User: The target is a DUF4189 domain-containing protein from Hyphomicrobiales: MRHLAVALPLLWLADATAPAVKPRILAGPEIIAAFEGKTVAGAYADGLAVKETYAVGGAITYWDPRGEDTGNWSVMNNLFCTFYSSMAGGCFRVVQVSANCFDYYAMTTSPEEALNPTGKSAYTARASVQGMASTCPDELQA

The starting design is a 79-residue minibinder: MVFIQEAKLNEEGKLEITYSVLDEETGIAYPIRSTFDEETGELLEAEKLGDFSEELAEELGKKVAKEVFEEGKEKFEEQ

The predicted pose of the binder on its target:
């Protein structure tokens, strides 16, 4: 059987992601399951690259192109909170937008806006967990 | 709400506490270092640890001084 084309259809079926995942807000235990002991990498909404490690026990190692910092993370009231040694942190609503893509919204952003952002509502940062392929959407995918 | 990061005695014997204050109206957590008289709990200084105004650091530091001293002293004594 000279059906290398059959492999291509199988690859497309195997490449089919789960049905389009609607964004979902993570509860506190889900945030811990996703982030504890992990390194995330991504960017702020303005494009500045960022990388963070969320150690078991609550320590943060933070990096961006301007330098590094340390701090602590905590999950409180279903929010992911960060506290840094030399810059402002905050509490964030975490939205999982795909299997390995997470948006951080300031706690002042309503759940409705975080799930259905308008052109005026933007995440603070978007990141994926290292050790797995990123599934963050590109801008051209509609 | 406050998050205590470090509590120690400085070279002058004053209790120096590094902490963050969450402003619930904005969702921003501001890092501050406050210095206290260890015996009386008097706030002697509140120093900003980031790019925000000194006036805001002093305002927040005064507002949370009692909580910071109580939690920071407890953390210091656990060491």
């Amino acid at each position: 059987m000279r059906h290398l084309a059959v492999a291509l259809p199988l690859l497309w079926l195997a490449d089919a992601t789960a049905p389009a995942v609607k964004p979902r807000i993570l509860a506190g235990p889900e945030i811990i399951a996703a982030f504890e002991g992990k390194t995330v990498a991504g960017a702020y909404a303005d494009g500045l690259a960022v990388k963070e490690t969320y150690a078991v026990g609550g320590a943060i190692t933070y990096w961006d192109p301007r330098g590094e910092d340390t701090g602590n993370w905590s999950v409180m009231n279903n929010l992911f909170c960060t506290f840094y040694s030399s810059m402002a942190g905050g509490c964030f609503r975490v939205v999982q937008v795909s299997a390995n893509c997470f948006d951080y919204y300031a706690m002042t952003t309503s759940p409705e806006e975080a799930l259905n952002p308008t052109g005026k509502s933007a995440y603070t940062a978007r990141a994926s967990v290292q050790g797995m392929a990123s599934t963050c959407p590109d801008e051209l995918q509609a | 709400m406050v998050f205590i990061q470090e509590a120690k005695l400085n070279e002058e014997g004053k209790l120096e506490i590094t902490y963050s204050v969450l402003d619930e109206e904005t969702g921003i957590a501001y890092p501050i270092r406050s210095t206290f008289d260890e015996e009386t709990g008097e706030l002697l200084e509140a120093e900003k640890l980031g790019d925000f105004s000194e006036e805001l650091a002093e305002e927040l530091g005064k507002k949370v001084a009692k909580e910071v001293f109580e939690e920071g002293k407890e953390k210091f004594e656990e060491q």

How does it sit?

Model: Its third strand pairs with the target's backbone, Gly27 to target Cys91 and Ala29 to target Gly89. Binder Met1, Phe3, Ser20 and Ala29 surround target Phe83. All structures and effects here are computed by prediction, not measured.

User: What happens with p.Thr18Arg and p.Gly50Ser?

Model: Thr18 has no steady contact, and loop residue Gly50 grazes target Ser86. The predicted effect is positive, making this the template, the design subsequent candidates build on. Arg18 hydrogen-bonds to target Ser85 and Ser50 rests against target Met87; either may help grip that loop.

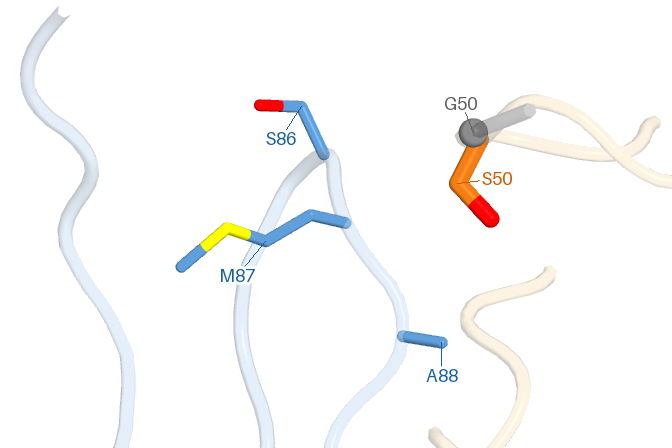
Mutation p.Gly50Ser near target Ser86, Met87 and Ala88, with the old side chain gray, the new orange and the target blue. In every panel, a dashed line is a polar contact in that particular model; some don't hold up in repeat predictions, and the text doesn't count them.

User: And p.Leu22Ile with p.Gly27Arg?

Model: Leu22, on strand two, lies against target Cys91 and Met107, beside Gly27's backbone bond. The prediction is strongly negative, with no reliable placement. Branching or arginine's bulk may disturb the strand pairing.

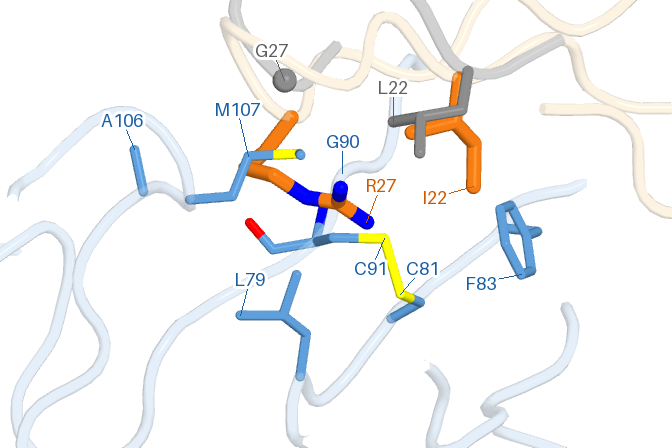
Mutations p.Leu22Ile and p.Gly27Arg overlaid on the template's pose, near target Cys91 and Met107.

User: What about p.Thr26Gln and p.Ala29Gln?

Model: Loop residue Thr26 brushes target Thr108; Ala29 nestles against target Phe83 and Gly89. The predicted effect is sharply negative, and the docking becomes uncertain. A long polar side chain may fit poorly beside that ring.

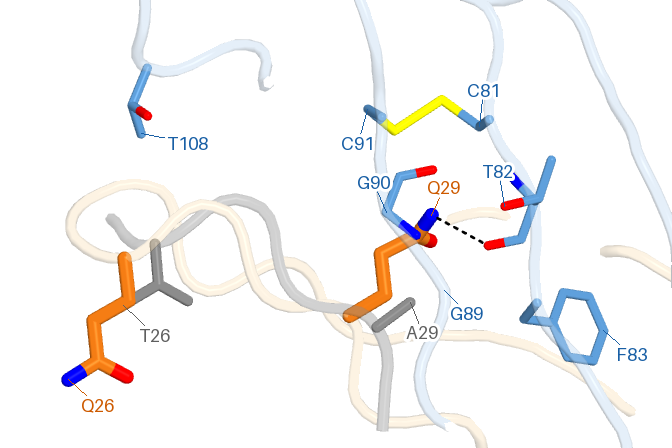
Mutations p.Thr26Gln and p.Ala29Gln with target Phe83, Gly89 and Thr108.

User: Suppose we combine p.Gln5Lys, p.Arg18Thr, p.Ser50Gly and p.Leu56Val?

Model: Gln5, on strand one, hydrogen-bonds to target Asn72 and the Phe83 backbone. Arg18 and Ser50 hold the target loop, while helical Leu56 has no steady contact. The predicted effect is neutral, so the template stays. Lys5 bonds to target Ser85, perhaps compensating for the two reversions.

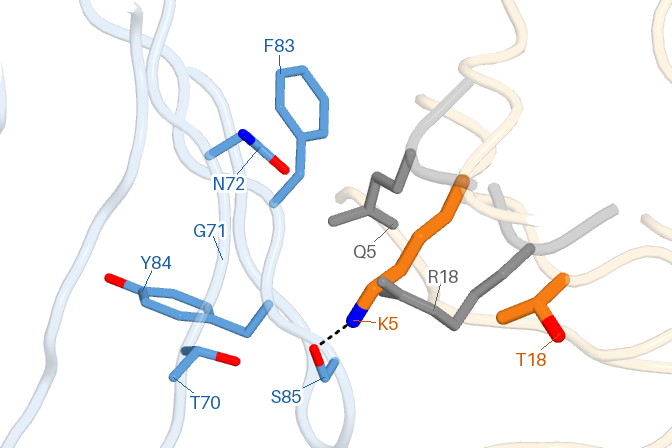
Mutations p.Gln5Lys and p.Arg18Thr with target Asn72, Phe83 and Ser85.

User: How do p.Ser20Ala, p.Gly27Asn, p.Ala29Gly and p.Leu49Phe fare?

Model: Ser20 and Ala29 touch target Phe83, Gly27 pairs with target Cys91, and Leu49 skims target Ser85 and Ser86. Together their predicted effect is negative. Asn27 reaches target Gly90 and Ala106, and Phe49 meets target Ser85, but Gly29 loses the ring contact, possibly leaving a gap.

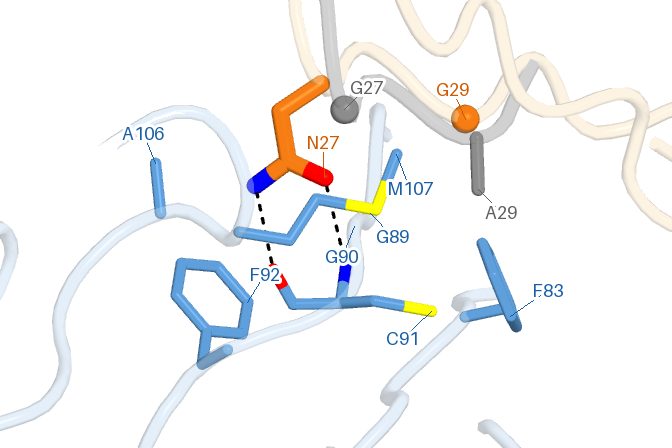
Mutations p.Gly27Asn and p.Ala29Gly with target Phe83, Gly89 and Cys91.

User: Take p.Phe3Ser, p.Gln5Tyr, p.Leu22Ile and p.Pro31Ile.

Model: Phe3 and Gln5 engage target Asn72 and Phe83, Leu22 target Cys91 and Met107, and Pro31 target Met87. This comes out strongly negative, with no dependable predicted arrangement. Losing Phe3's aromatic packing is one plausible cause among four.

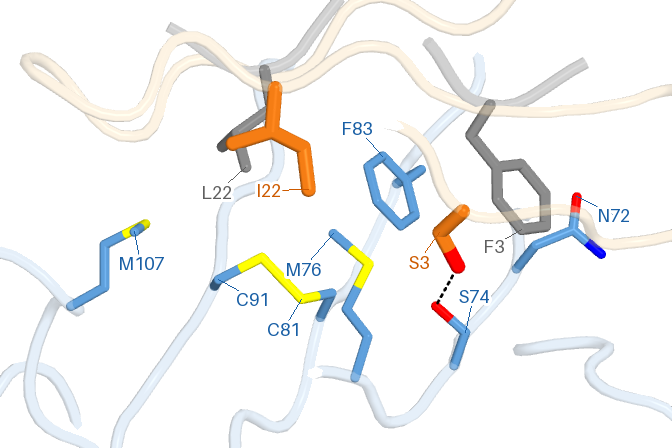
Mutations p.Phe3Ser and p.Leu22Ile with target Asn72, Phe83 and Cys91.

User: What of p.Ser20Phe and p.Ala29Thr?

Model: Both original residues sit on target Phe83. The predicted effect is negative. Phe20 adds target Tyr84 and Thr29 adds hydrogen bonds to the target's backbone, yet Arg18 lets go of target Ser85 and Pro31 of target Met87. The added bulk may shift the binder.

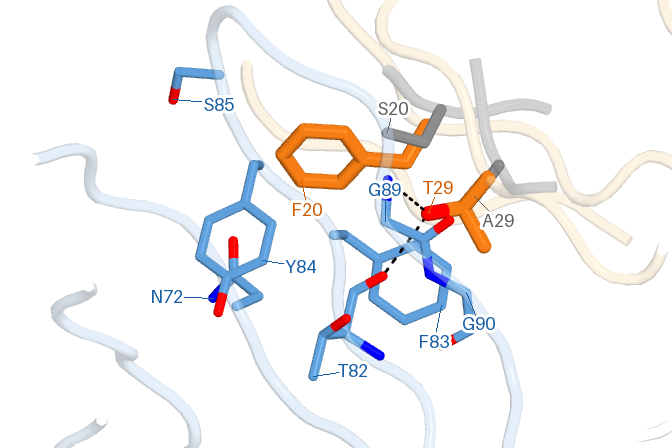
Mutations p.Ser20Phe and p.Ala29Thr with target Thr82, Phe83, Tyr84 and Gly89.

User: And p.Gln5His with p.Phe76Tyr?

Model: Gln5 bonds to target Asn72 and Phe83; the binder's helical Phe76 makes no steady contact. Here the predicted effect is positive, and the template takes both. His5 lies along target Phe83, Tyr84 and Ser85. It and Ser20 now bond to the target's Tyr84 backbone, though Arg18's bond disappears. Histidine's ability both to pack and to hydrogen-bond probably helps, although it isn't tested alone.

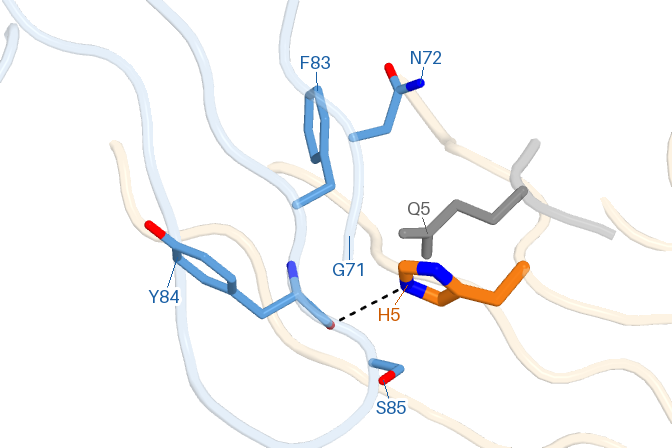
Mutation p.Gln5His with target Phe83, Tyr84 and Ser85.

User: Consider p.Glu24Lys, p.Ile28Leu, p.Ala29Val and p.Pro31Val.

Model: Glu24 grazes target Met107 and Ile28 target Ala88 to Gly90. Ala29 sits on target Phe83 and Gly89, and Pro31 on target Ser86 and Met87. A large negative effect is predicted. Val29 adds target Gly90, Val31 trades target Met87 for Ser85, and Arg18 regains its bond. These contacts don't clearly explain the drop.

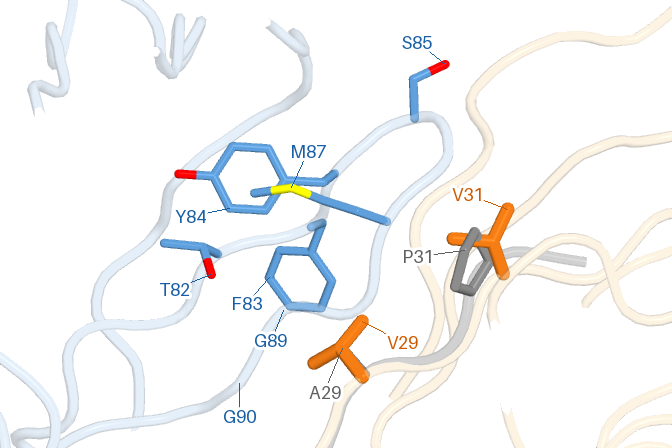
Mutations p.Ala29Val and p.Pro31Val with target Phe83, Ser85, Met87 and Gly90.

User: What do p.Met1Phe, p.Arg33Lys, p.Phe36Met and p.Glu78Ser do?

Model: Only Met1 has steady contacts, with target Met76 and Phe83. The predicted effect is positive, so all four enter the template. Phe1 keeps both partners, and its rigid ring may suit that hydrophobic patch, though the other mutations could contribute indirectly.

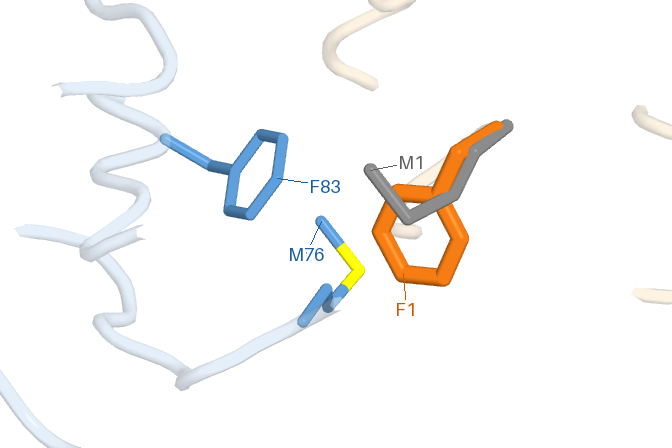
Mutation p.Met1Phe with target Met76 and Phe83.

User: How about p.Glu24Asp and p.Ala29Leu?

Model: Glu24 is barely in reach of target Met107; Ala29 lies against target Phe83 and Gly89. The pair is markedly negative in the prediction. Leu29 adds target Gly90, but His5 loses target Tyr84 and Ser85, suggesting that leucine nudges the sheet out of position.

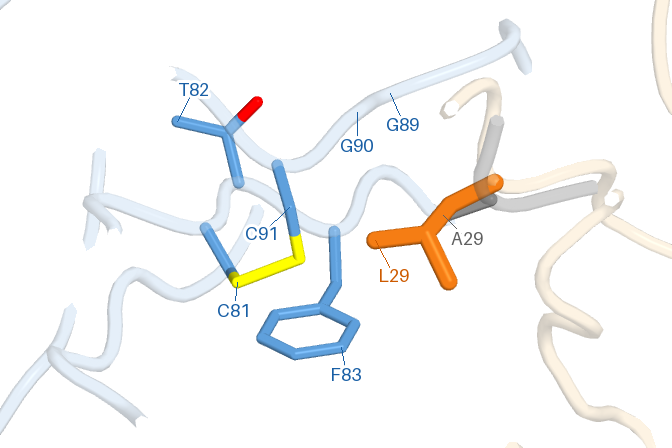
Mutation p.Ala29Leu with target Phe83, Gly89 and Gly90.

User: And p.Leu22Ala with p.Glu25Arg?

Model: Leu22 covers target Cys91, while Glu25 brushes target Thr108. The predicted effect is strongly negative. Arg25 remains peripheral and Ala22 only grazes target Phe83, so lost hydrophobic packing is the likelier cause.

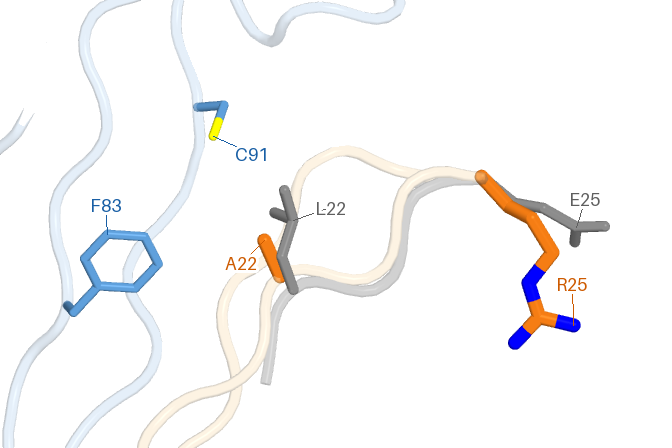
Mutations p.Leu22Ala and p.Glu25Arg with target Phe83 and Cys91.

User: What follows from p.Gly27Val and p.Leu49Ala?

Model: Gly27 pairs with target Cys91; Leu49 skims target Ser85 and Ser86. The predicted result is heavily negative. Ala49 contacts the target just as lightly, while Val27 touches target Met107 and loses the backbone bond. There may be little room for a side chain at 27.

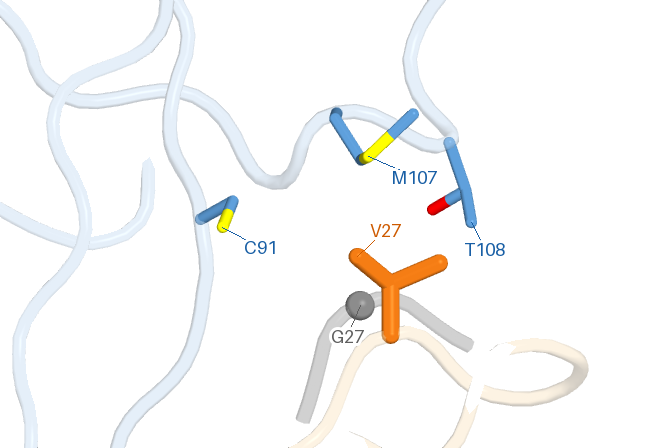
Mutation p.Gly27Val with target Cys91, Met107 and Thr108.

User: Try p.Phe3Leu, p.Glu25Met, p.Pro31Gln and p.Ser50Asp.

Model: Phe3 contacts target Asn72 and Phe83, Glu25 grazes target Thr108, and Pro31 and Ser50 share target Met87. The effect is predicted to be strongly negative, leaving the binder's position unresolved. Losing the ring, or placing more polar groups beside methionine, could be responsible.

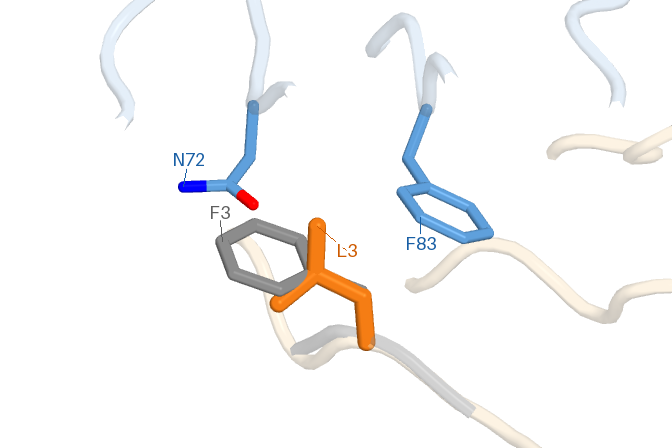
Mutation p.Phe3Leu overlaid on the template's pose, near target Asn72 and Phe83.

User: What about p.Leu22Tyr, p.Glu24Ala, p.Glu25Ile and p.Thr26Ala?

Model: Leu22 rests on target Cys91, and the three loop residues lightly touch target Met107 or Thr108. The predicted effect is sharply negative, without a trustworthy pose. Tyrosine may fit badly, or the altered loop may misalign strand three.

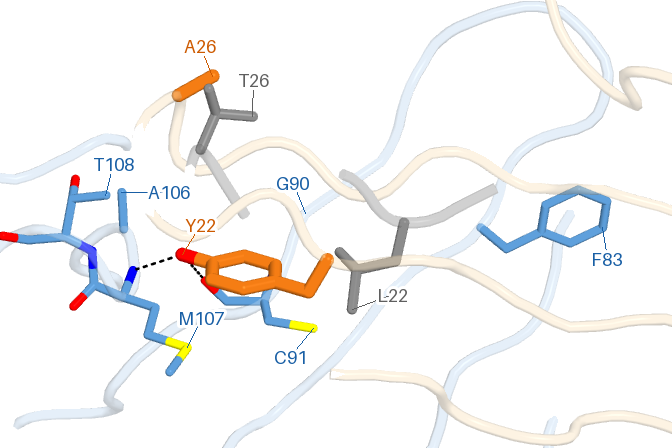
Mutations p.Leu22Tyr and p.Thr26Ala with target Cys91, Met107 and Thr108.

User: And p.Leu22Phe with p.Pro31Phe?

Model: Leu22 meets target Cys91, and Pro31 target Ser86 and Met87. Prediction gives a large negative effect and no settled docking. Either ring might crowd the paired strands.

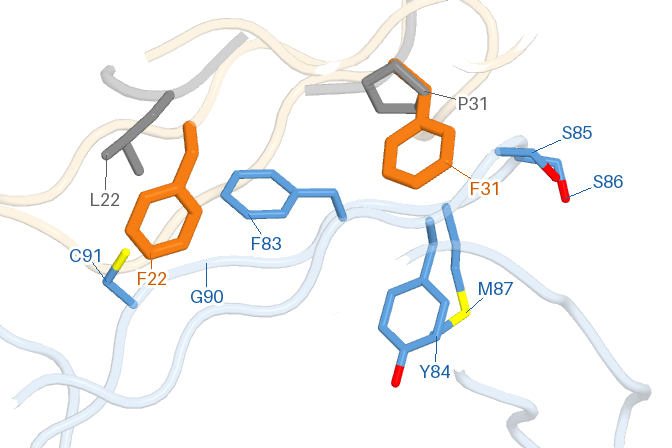
Mutations p.Leu22Phe and p.Pro31Phe overlaid on the template's pose, near target Met87 and Cys91.

User: How do p.Phe1Asp and p.Ala29Phe fare?

Model: Phe1 covers target Met76 and Phe83; Ala29 touches target Phe83 and Gly89. Their predicted effect is strongly negative. Charged Asp1 leaves the hydrophobic patch. Phe29 spreads onto target Gly90 and Cys91, apparently displacing Ser20 from target Phe83 and Leu22 from target Cys91.

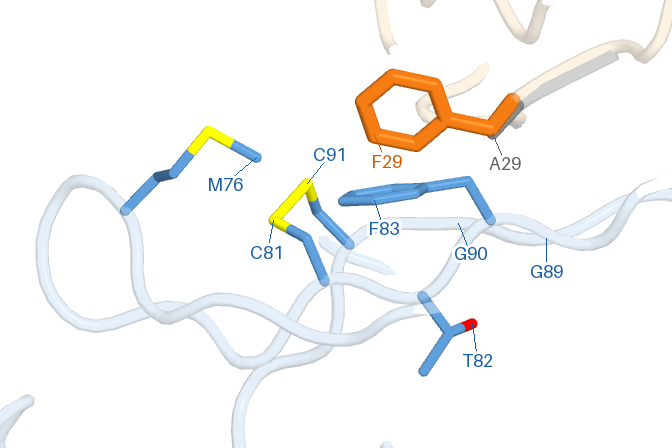
Mutation p.Ala29Phe with target Phe83, Gly89, Gly90 and Cys91.

User: Which design is best overall?

Model: It carries p.Met1Phe, p.Gln5His, p.Thr18Arg, p.Arg33Lys, p.Phe36Met, p.Gly50Ser, p.Phe76Tyr and p.Glu78Ser. Its modelled interface is confident, and the predicted effect relative to the start is strongly positive.

Its sequence is: FVFIHEAKLNEEGKLEIRYSVLDEETGIAYPIKSTMDEETGELLEAEKLSDFSEELAEELGKKVAKEVFEEGKEKYESQ

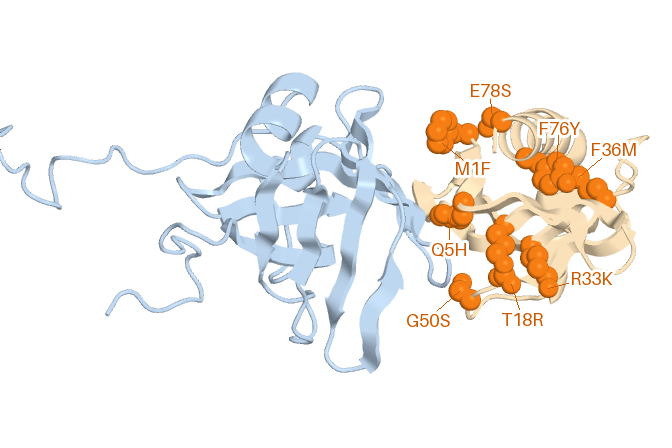
The final complex, target pale blue and binder pale orange, with side chains that differ from the start as orange spheres.

User: What does this target want from a binder?

Model: The predictions favor a close-fitting edge strand, with tiny Gly27 and Ala29 pairing to target Cys91 and Gly89, and leucine at 22 covering that cysteine. Around target Phe83 they favor aromatic Phe1 and Phe3, plus His5 and small Ser20, which both hydrogen-bond to the target's Tyr84 backbone. Compact Pro31 and Ser50 suit target Met87.

They disfavor charge at 1, loss of the ring at 3, and replacing 22, 27, 29 or 31, even when larger residues add contacts. Because every candidate combines mutations, these preferences remain inferences.